The target was a DUF1492 domain-containing protein from Coprobacillaceae, or possibly a single domain of it. The binding site combined helical surfaces with loops at both ends of the chain. All structures and binding outcomes described here were computational predictions, and none was measured experimentally.

The target sequence was: MKNIMALTFRQKQEVLEQIFREYRRDKFNLKRLENKNFYPELNYGIVREGKQGYQSGKSKIEHYVEKKEELENKIDMFEEIVALLSEENQKIIIHEFMNQAPNNWWMDYYSRSTYYRMKSRAMEELLFYLNL

The starting binder, a 120-residue nanobody, was: QVQLQESGGGLVQAGGSLRLSCAASGSDFIPVLMGWYRQAPGKEREQVAGILLADITEYADSVKGRFTISRDNDTVYLQMNSLKPEDTAVYYCAALPLLGPRPSDGYAYWGQGTQVTVSS

The two are predicted to dock like this:
């Protein structure tokens, strides 16, 4: 398998829906990390590490920081890719996949056939910037 | 860095079955494409199966109907049924992350391989 198969419109939409579901989950998890006490073990005076008990919370603090940074970097990189889209395509992607706008948000502006062509192009541009 | 660990290879009689597994570790990426390749001695590495997000799958003609690829998050499986001696090869797991470097050969990460030997 050299390249991803040519995808139908529905397949492109399903792939992107899964990608954005993971993005929303990542955003939710980051918000949870930011709302928690950064040093829960230090707040309770918990000192563990098998030996000296120096900064036994140091590896936990480093682990927490690493997880948070990884999540932030993942989210930031994805948002930067969305920002590479043309303004028109970015608007379509944000409304359709990011902000969960009403299904018919476009109907005051476009015919159905015109809009679906525009959506297809927007999805193709985004997939091109993602390793798809 | 990302590491791929294959398991489930071994020796099996013709007509038998094996299930290969491949787990990704040390990764903060979403694998968008995962797949299996194989290489027999003296032959070029060939694609066996691939699986994309939304469970979109592709198979080499030589294994269609006998092999099934599936995934569970960061782990990919290859169920190999009705094995033939010509399926004997080292089987490699491969993955492409959604984000990160795009290598020229289409897959960013490869496992070390697991031997599958099918005796007649």
């Amino acid at each position: 398998m050299k390249n991803i198969m040519a995808l139908t419109f529905r397949q492109k939409q399903e792939v992107l829906e899964q990608i954005f579901r993971e993005y929303r989950r990542d955003k939710f998890n980051l918000k949870r990390l930011e709302n928690k006490n950064f040093y829960p073990e230090l707040n309770y005076g918990i000192v563990r590490e098998g030996k000296q008990g120096y900064q036994s919370g140091k590896s936990k603090i480093e682990h927490y920081v690493e997880k948070k940074e990884e999540l932030e970097n993942k989210i930031d990189m994805f948002e930067e890719i969305v920002a590479l889209l043309s303004e028109e395509n970015q608007k379509i992607i944000i409304h359709e996949f990011m902000n969960q706008a009403p299904n018919n948000w476009w109907m005051d502006y476009y015919s159905r056939s015109t809009y679906y062509r525009m959506k297809s192009r927007a999805m193709e541009e985004l997939l091109f910037y993602l390793n798809l | 860095q990302v590491q791929l660990q294959e398991s489930g290879g071994g020796l099996v009689q013709a007509g038998g079955s094996l299930r290969l597994s491949c787990a990704a570790s040390g990764s903060d990426f979403i694998p968008v494409l995962m797949g299996w390749y194989r290489q027999a001695p003296g032959k070029e590495r060939e694609q066996v199966a691939g699986i994309l997000l939304a469970d979109i799958t592709e198979y080499a003609d030589s294994v269609k109907g006998r092999f099934t690829i599936s995934r569970d998050n960061d782990t990919v499986y290859l169920q190999m049924n009705s094995l033939k001696p010509e399926d004997t090869a080292v089987y490699y797991c491969a993955a492409l992350p959604l984000l990160g470097p795009r290598p020229s050969d289409g897959y960013a990460y490869w496992g070390q391989g697991t031997q599958v030997t099918v005796s007649s």

Residues were numbered sequentially along each chain, not by an antibody scheme. Initially, the nanobody's CDR1 lay beside target Glu22 and Glu70 and reached both of the target's termini. CDR2 covered target Met1, Leu7 and the helix from Gln11 to Ile19, while CDR3 met Ile19, Met77, Phe78 and the C-terminal residues. All substitutions were made in the nanobody, and each mutant was built on and compared with the best design so far, termed the template.

According to the structural model, D28S with G100S increased binding. In CDR1, Asp28 had placed a negative charge close to target Glu70. Ser28 instead packed against that glutamate and formed a backbone hydrogen bond to target Lys74. In CDR3, Ser100 only grazed target Asn131, while neighboring Leu99 gained contact with target Leu130. Relief of charge repulsion was a plausible explanation, although the two substitutions were not separated. This mutant became the template.

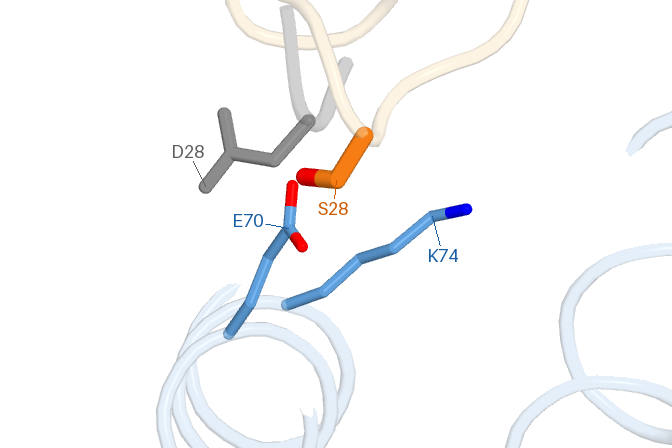
D28S beside target Glu70 and Lys74, with the old side chain in gray, the new one in orange and target residues in blue. The close-ups each come from a single predicted structure, whose polar contacts are dashed; some don't hold up in repeat predictions, and the text doesn't count them.

S28T was evaluated next, and its predicted effect on binding was favorable. Thr28 retained the backbone hydrogen bond to target Lys74 and packed against that lysine rather than Glu70, perhaps using its added methyl group to meet the lysine's hydrocarbon stem. In CDR2, Ile56 gained contact with target Met1, although Ala54 lost its backbone hydrogen bond to target Gln18. The threonine was carried forward.

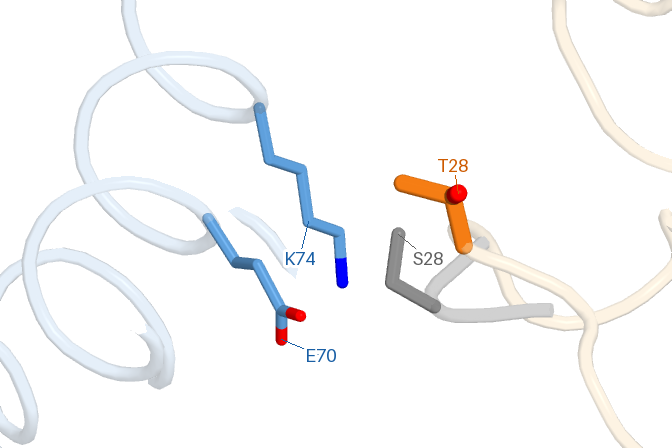
S28T with target Glu70 and Lys74.

Had F29L, I30V and R102K been made together, binding would probably have been compromised. The smaller CDR1 side chains kept their target partners, Lys74 for Leu29 and Glu22 for Val30, and Lys102 in CDR3 formed a hydrogen bond to the backbone of target Leu132. However, Thr28 no longer packed on target Lys74, and Leu52 and Ile56 left target Met1. With other contacts gained, no clear cause emerged, and the template was kept.

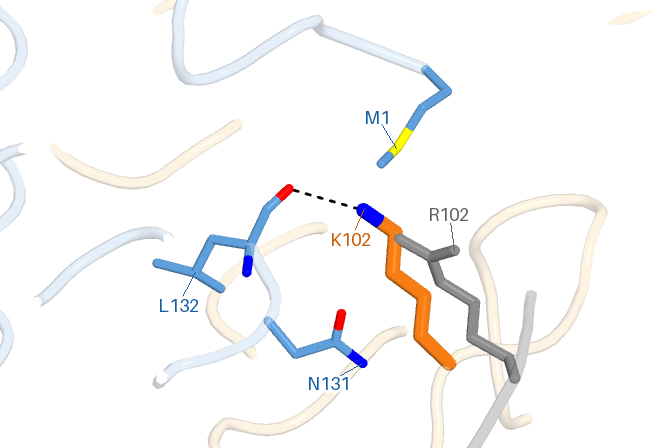
R102K near target Met1, Asn131 and Leu132.

In the model, L53V with L99G greatly decreased binding. Val53 in CDR2 still met target Gln18 and Ile19 and added Val15. By contrast, Gly99 only brushed target Leu130, whereas the leucine had packed against both Leu130 and Ile81. CDR1 also lost its packing on target Lys74. Removing a side chain from a hydrophobic patch seemed the likelier cause, though it was not tested alone.

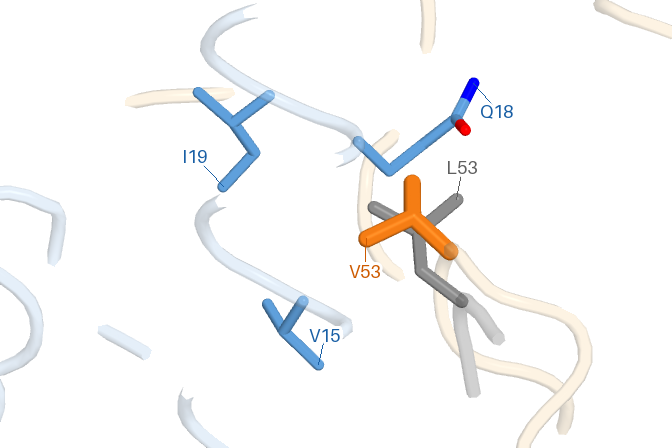
L53V against target Val15, Gln18 and Ile19.

The combination of T28Q, F29E and A54N was assessed as strongly unfavorable for predicted binding. Thr28 and Phe29 had rested on target Lys74, and Ala54 on target Glu14, but the mutant could not be placed reliably. Glu29 replaced an aromatic ring with a negative charge near target Glu70, which may have brought repulsion back to CDR1. The contribution of each substitution remained unresolved.

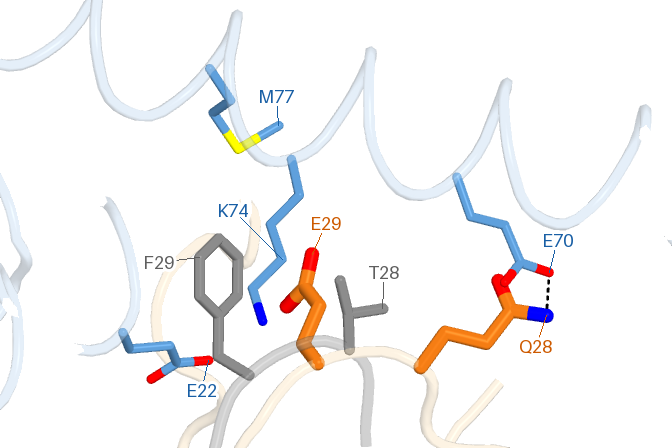
F29E and T28Q with target Glu22, Glu70, Lys74 and Met77.

With G50A, L53F and Y59M introduced in CDR2, binding would probably have been improved. Phe53 kept the leucine's contacts with target Gln18 and Ile19 and extended to Glu22, suggesting that a broad ring suited this helix face. Ala50 and Met59 only brushed the target's N-terminus. The pose shifted, so that Ser27 hydrogen-bonded to target Glu70, Leu33 met target Ile4 and framework Gln47 met target Met1, while Thr28 left target Lys74 and Ile30 lost its backbone bond to target Glu22. No single substitution could be credited, and all three entered the template.

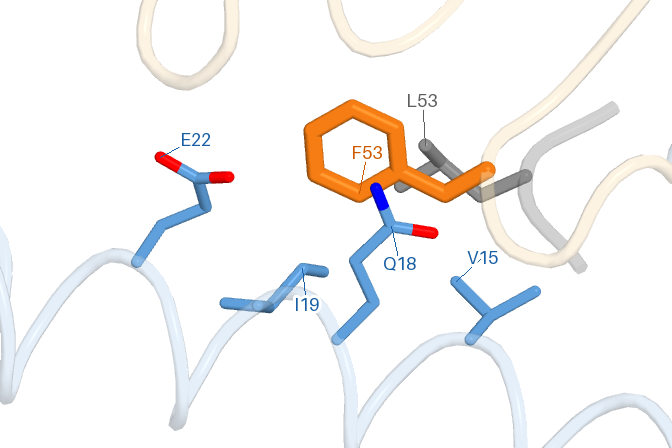
L53F against target Val15, Gln18, Ile19 and Glu22.

Modeling indicated that T28S, L98F and R102E together sharply decreased binding. Ser28 lost the backbone hydrogen bond that Thr28 now made to target Glu70. Phe98 in CDR3 retained target Ile19 and Leu130 and added Phe78. Glu102, however, made no stable contact, whereas Arg102 had packed on target Met5 and hydrogen-bonded to the backbone of target Asn131. A carboxylate could not donate such a bond, which may have contributed to the decline.

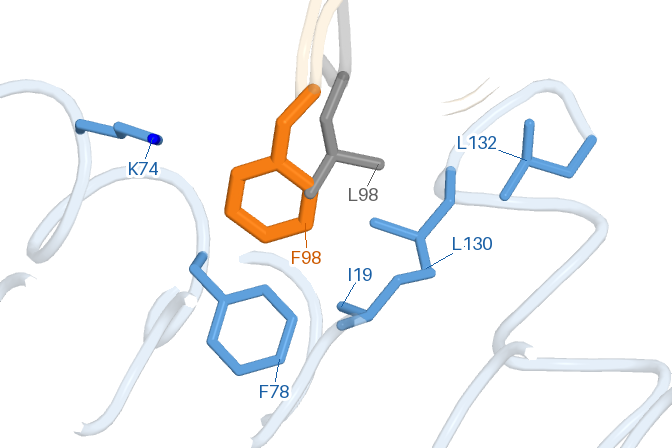
L98F among target Ile19, Lys74, Phe78, Leu130 and Leu132.

For P31I, the predicted effect on binding was essentially neutral. Neither proline nor isoleucine at this CDR1 position made lasting contact with the target. Nearby, Phe29 gained target Met77, and Ile30 gained target Ile19 and Glu22, but Ser27, Ile56 and Leu99 each lost an interaction. These changes apparently offset one another, and the template retained Pro31.

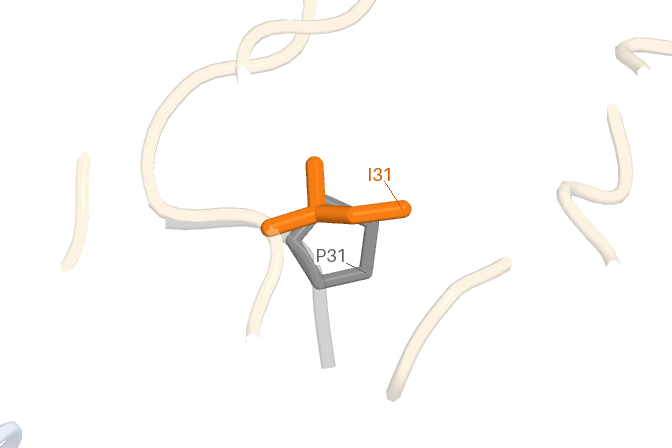
P31I, with no target residue close enough to be drawn.

If F29Y and L99F had been combined, binding would probably have been severely compromised. Phe29 had packed on target Glu70, Leu71 and Lys74, whereas Tyr29 packed only on Lys74 and made a backbone hydrogen bond to Glu70. Phe99 extended the leucine's contacts with target Met77 and Phe78 to Lys74, Ile81 and Leu130. Yet the pose shifted, separating Leu52 from target Ile4 and Phe53 from target Glu22. Broader local packing may thus have come at the expense of the overall fit.

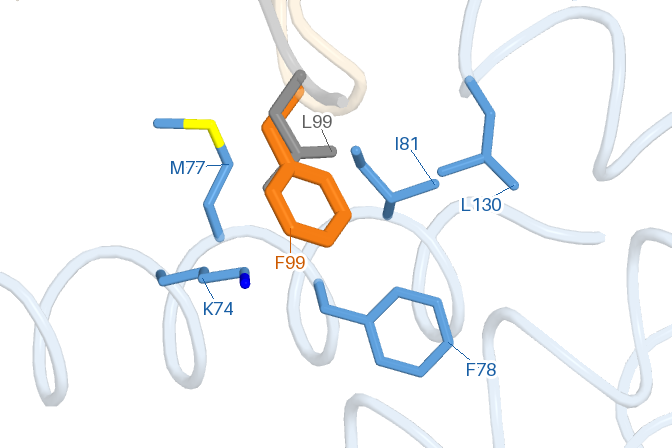
L99F against target Lys74, Met77, Phe78, Ile81 and Leu130.

According to the model, A50F with L52D greatly decreased binding, and no dependable pose was obtained. Leu52 had occupied a hydrophobic cluster formed by target Ile4, Met5, Leu7 and Val15, where burying an aspartate would be costly. Phe50 also introduced a large ring where alanine had just reached target Met1 and Ile4. Either substitution could have been responsible.

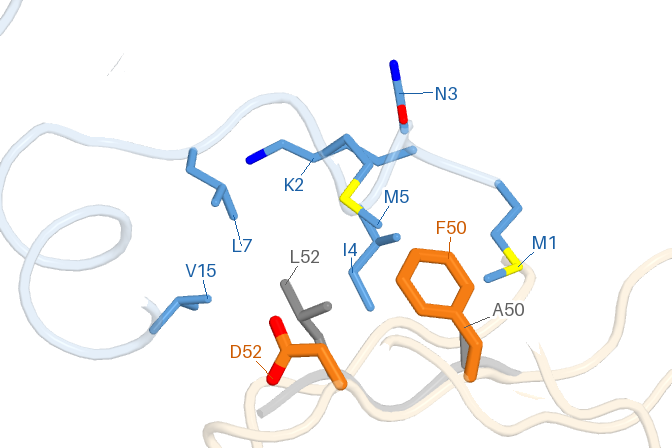
L52D and A50F, overlaid on the template's pose, with target residues Met1 to Met5, Leu7 and Val15.

V32F was examined alone, and the prediction for binding was strongly unfavorable. Val32 in CDR1 had packed against the target's C-terminal Leu132, whereas the mutant had no well-defined position on the target. Because both side chains were hydrophobic, the result suggested a limit on size or shape, with room for a compact valine but not an aromatic ring.

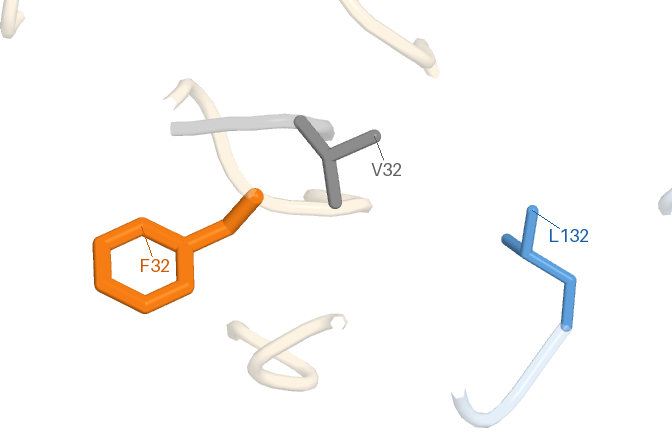
V32F beside target Leu132.

Had A50V been made, binding would probably have been weakened. Despite its greater size, Val50 lost the alanine's light contacts with target Met1 and Ile4. Leu33, Gln47 and Leu52 also lost their packing on target Ile4, Met1 and Met5, respectively. The branched side chain may have displaced the target's N-terminal loop, implying a preference for small residues that would also fit the phenylalanine mutant.

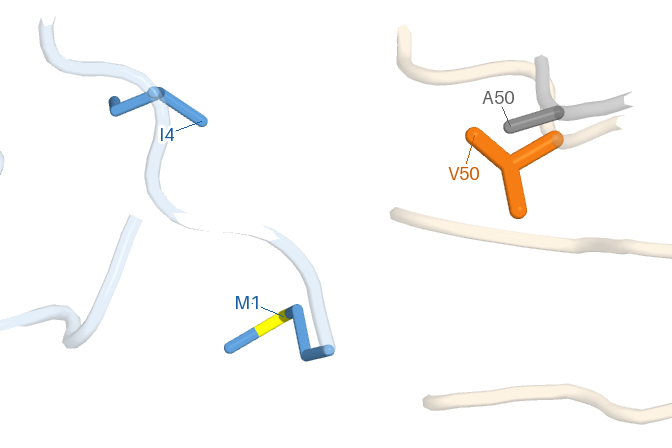
A50V near target Met1 and Ile4.

In the structural model, F53T with L96F markedly decreased binding and left the pose uncertain. A small polar threonine was unlikely to cover target Gln18, Ile19 and Glu22 as Phe53 had. In CDR3, Leu96 had only skimmed target Leu132, and a ring there may have crowded the target's C-terminus. The two effects could not be distinguished.

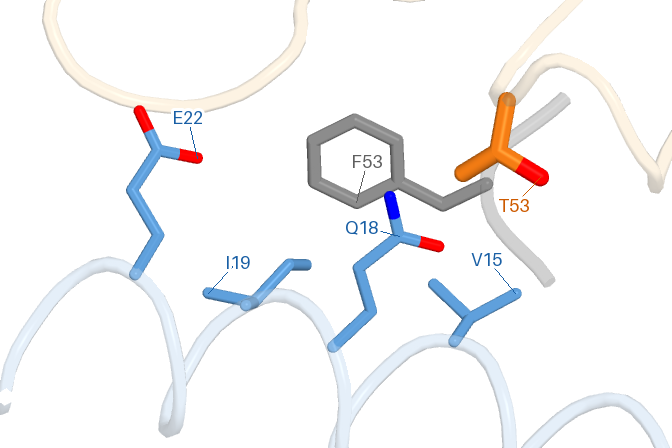
F53T with target Val15, Gln18, Ile19 and Glu22.

The predicted effect of I30E, L33E and L99W on binding was highly unfavorable, and no reliable complex emerged. Ile30 had lain at the edge of target Glu22 and Arg25, and Leu33 against target Ile4, so the glutamates put charge near an acidic and a hydrophobic residue, respectively. Tryptophan may also have been too large for the site of Leu99 on target Met77 and Phe78.

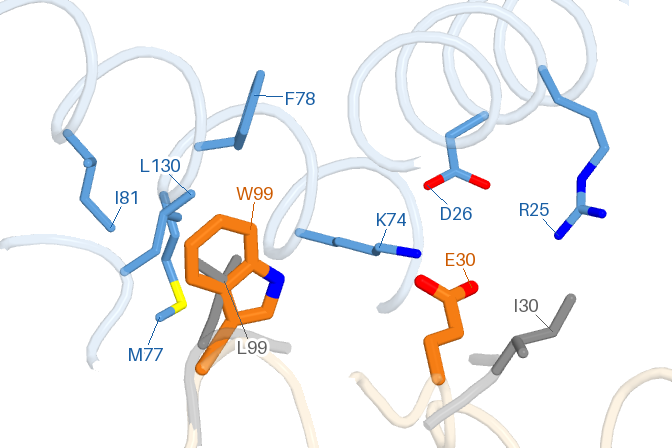
L99W and I30E, overlaid on the template's pose, with target residues including Arg25, Asp26, Met77 and Phe78.

With I30V, L52Y and E58V, binding would probably have been impaired. Val30 lost the isoleucine's marginal contacts. Tyr52 kept target Leu7 and Val15 but exchanged Ile4 and Met5 for Leu132, hydrogen-bonding to its backbone. Val58 in CDR2 met only target Met5, whereas Glu58 had packed on Met1, Lys2 and Ile4. The pose shifted, and the new contacts apparently did not compensate for the disturbed hold on the target's N-terminus.

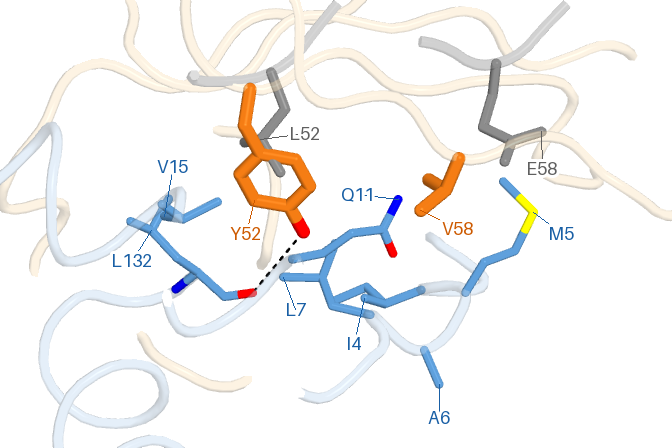
L52Y and E58V with target residues including Ile4, Met5, Leu7, Val15 and Leu132.

The model indicated that S100R alone greatly decreased binding, with no trustworthy pose remaining. Ser100 had made only glancing contact with target Asn131, so the loss of that contact hardly explained the result. Since both glycine and serine had been accommodated, the long, charged arginine may have crowded the interface or altered the conformation of CDR3.

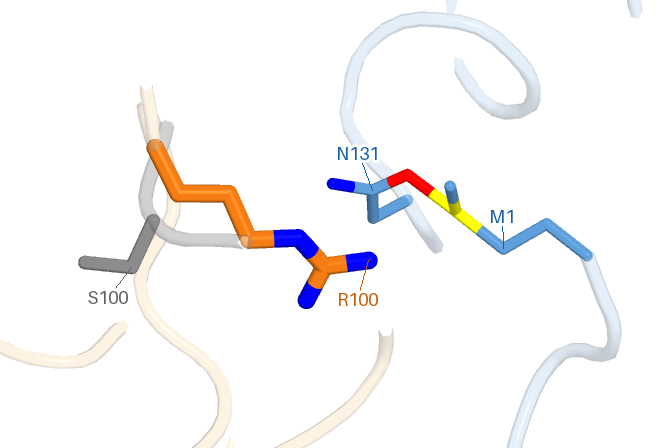
S100R near target Met1 and Asn131.

When I30M, L96Y and R102L were evaluated together, the prediction for binding was very unfavorable, and the nanobody could not be confidently positioned. Ile30 and Leu96 had been peripheral, although Tyr96 added bulk near target Leu132. Leu102 lacked the arginine's side-chain donors for bonding to the backbone of target Asn131. Crowding and the loss of that bond were both possible causes.

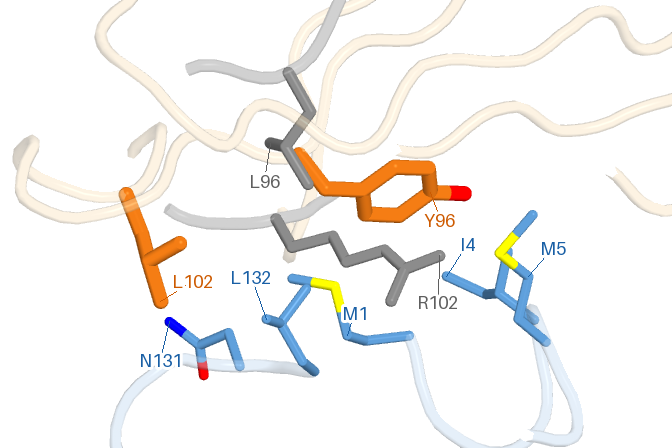
L96Y and R102L with target Met1, Ile4, Met5, Asn131 and Leu132.

If F29P, F53N and A54H had been introduced, binding would probably have been greatly compromised. No credible pose was found. The mutant lacked both the ring that lay on target Glu70, Leu71 and Lys74 and the ring covering target Gln18, Ile19 and Glu22. Histidine also added bulk where Ala54 had sat against target Glu14 and Val15 with its backbone bonded to Gln18, so several contacts were probably disrupted at once.

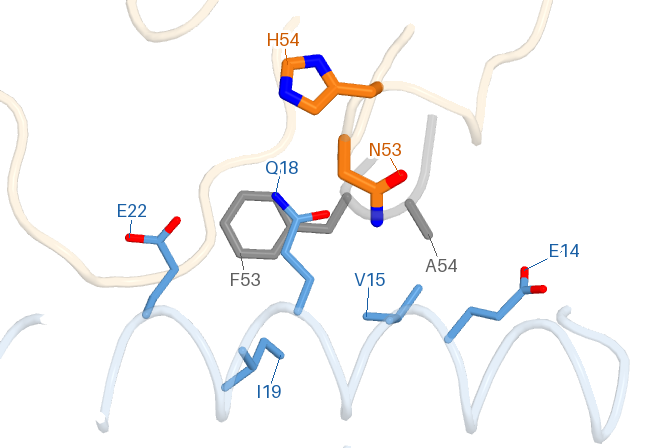
F53N and A54H, overlaid on the template's pose, with target Glu14, Val15, Gln18, Ile19 and Glu22.

The best design overall therefore carried D28T, G50A, L53F, Y59M and G100S. It had a confidently modeled interface and was predicted to bind far better than the starting nanobody.

Its sequence was: QVQLQESGGGLVQAGGSLRLSCAASGSTFIPVLMGWYRQAPGKEREQVAAILFADITEMADSVKGRFTISRDNDTVYLQMNSLKPEDTAVYYCAALPLLSPRPSDGYAYWGQGTQVTVSS

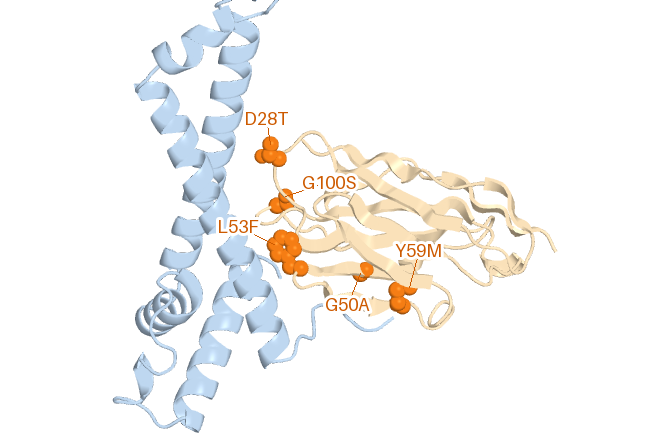
The final complex, with the target in pale blue, the nanobody in pale orange and side chains differing from the start as orange spheres.

Taken together, the predictions favored a largely hydrophobic interface with closely matched side-chain sizes. In CDR2, this meant an aliphatic Leu52 in the target's Ile4, Met5, Leu7 and Val15 cluster, an aromatic Phe53 across target Gln18, Ile19 and Glu22, and a small Ala54 beside them, flanked by Ile56 and Glu58. In CDR3, Leu98 and Leu99 covered target Ile19, Met77, Phe78 and Leu130, while Arg102 bonded to the backbone of target Asn131. In CDR1, the models favored neutral polar Ser27 and Thr28 beside target Glu70, Phe29 against target Leu71 and Lys74, and aliphatic Val32 and Leu33 against the target's termini.

The clearest features to avoid, each seen in a single substitution, were phenylalanine at nanobody position 32, valine at 50 and arginine at 100. Less certainly, because the evidence came from combined substitutions, the predictions disfavored acidic residues near target Glu70 or in hydrophobic patches, smaller side chains at 53, rings at 96, and replacement of Phe29, Leu52, Leu99 or Arg102.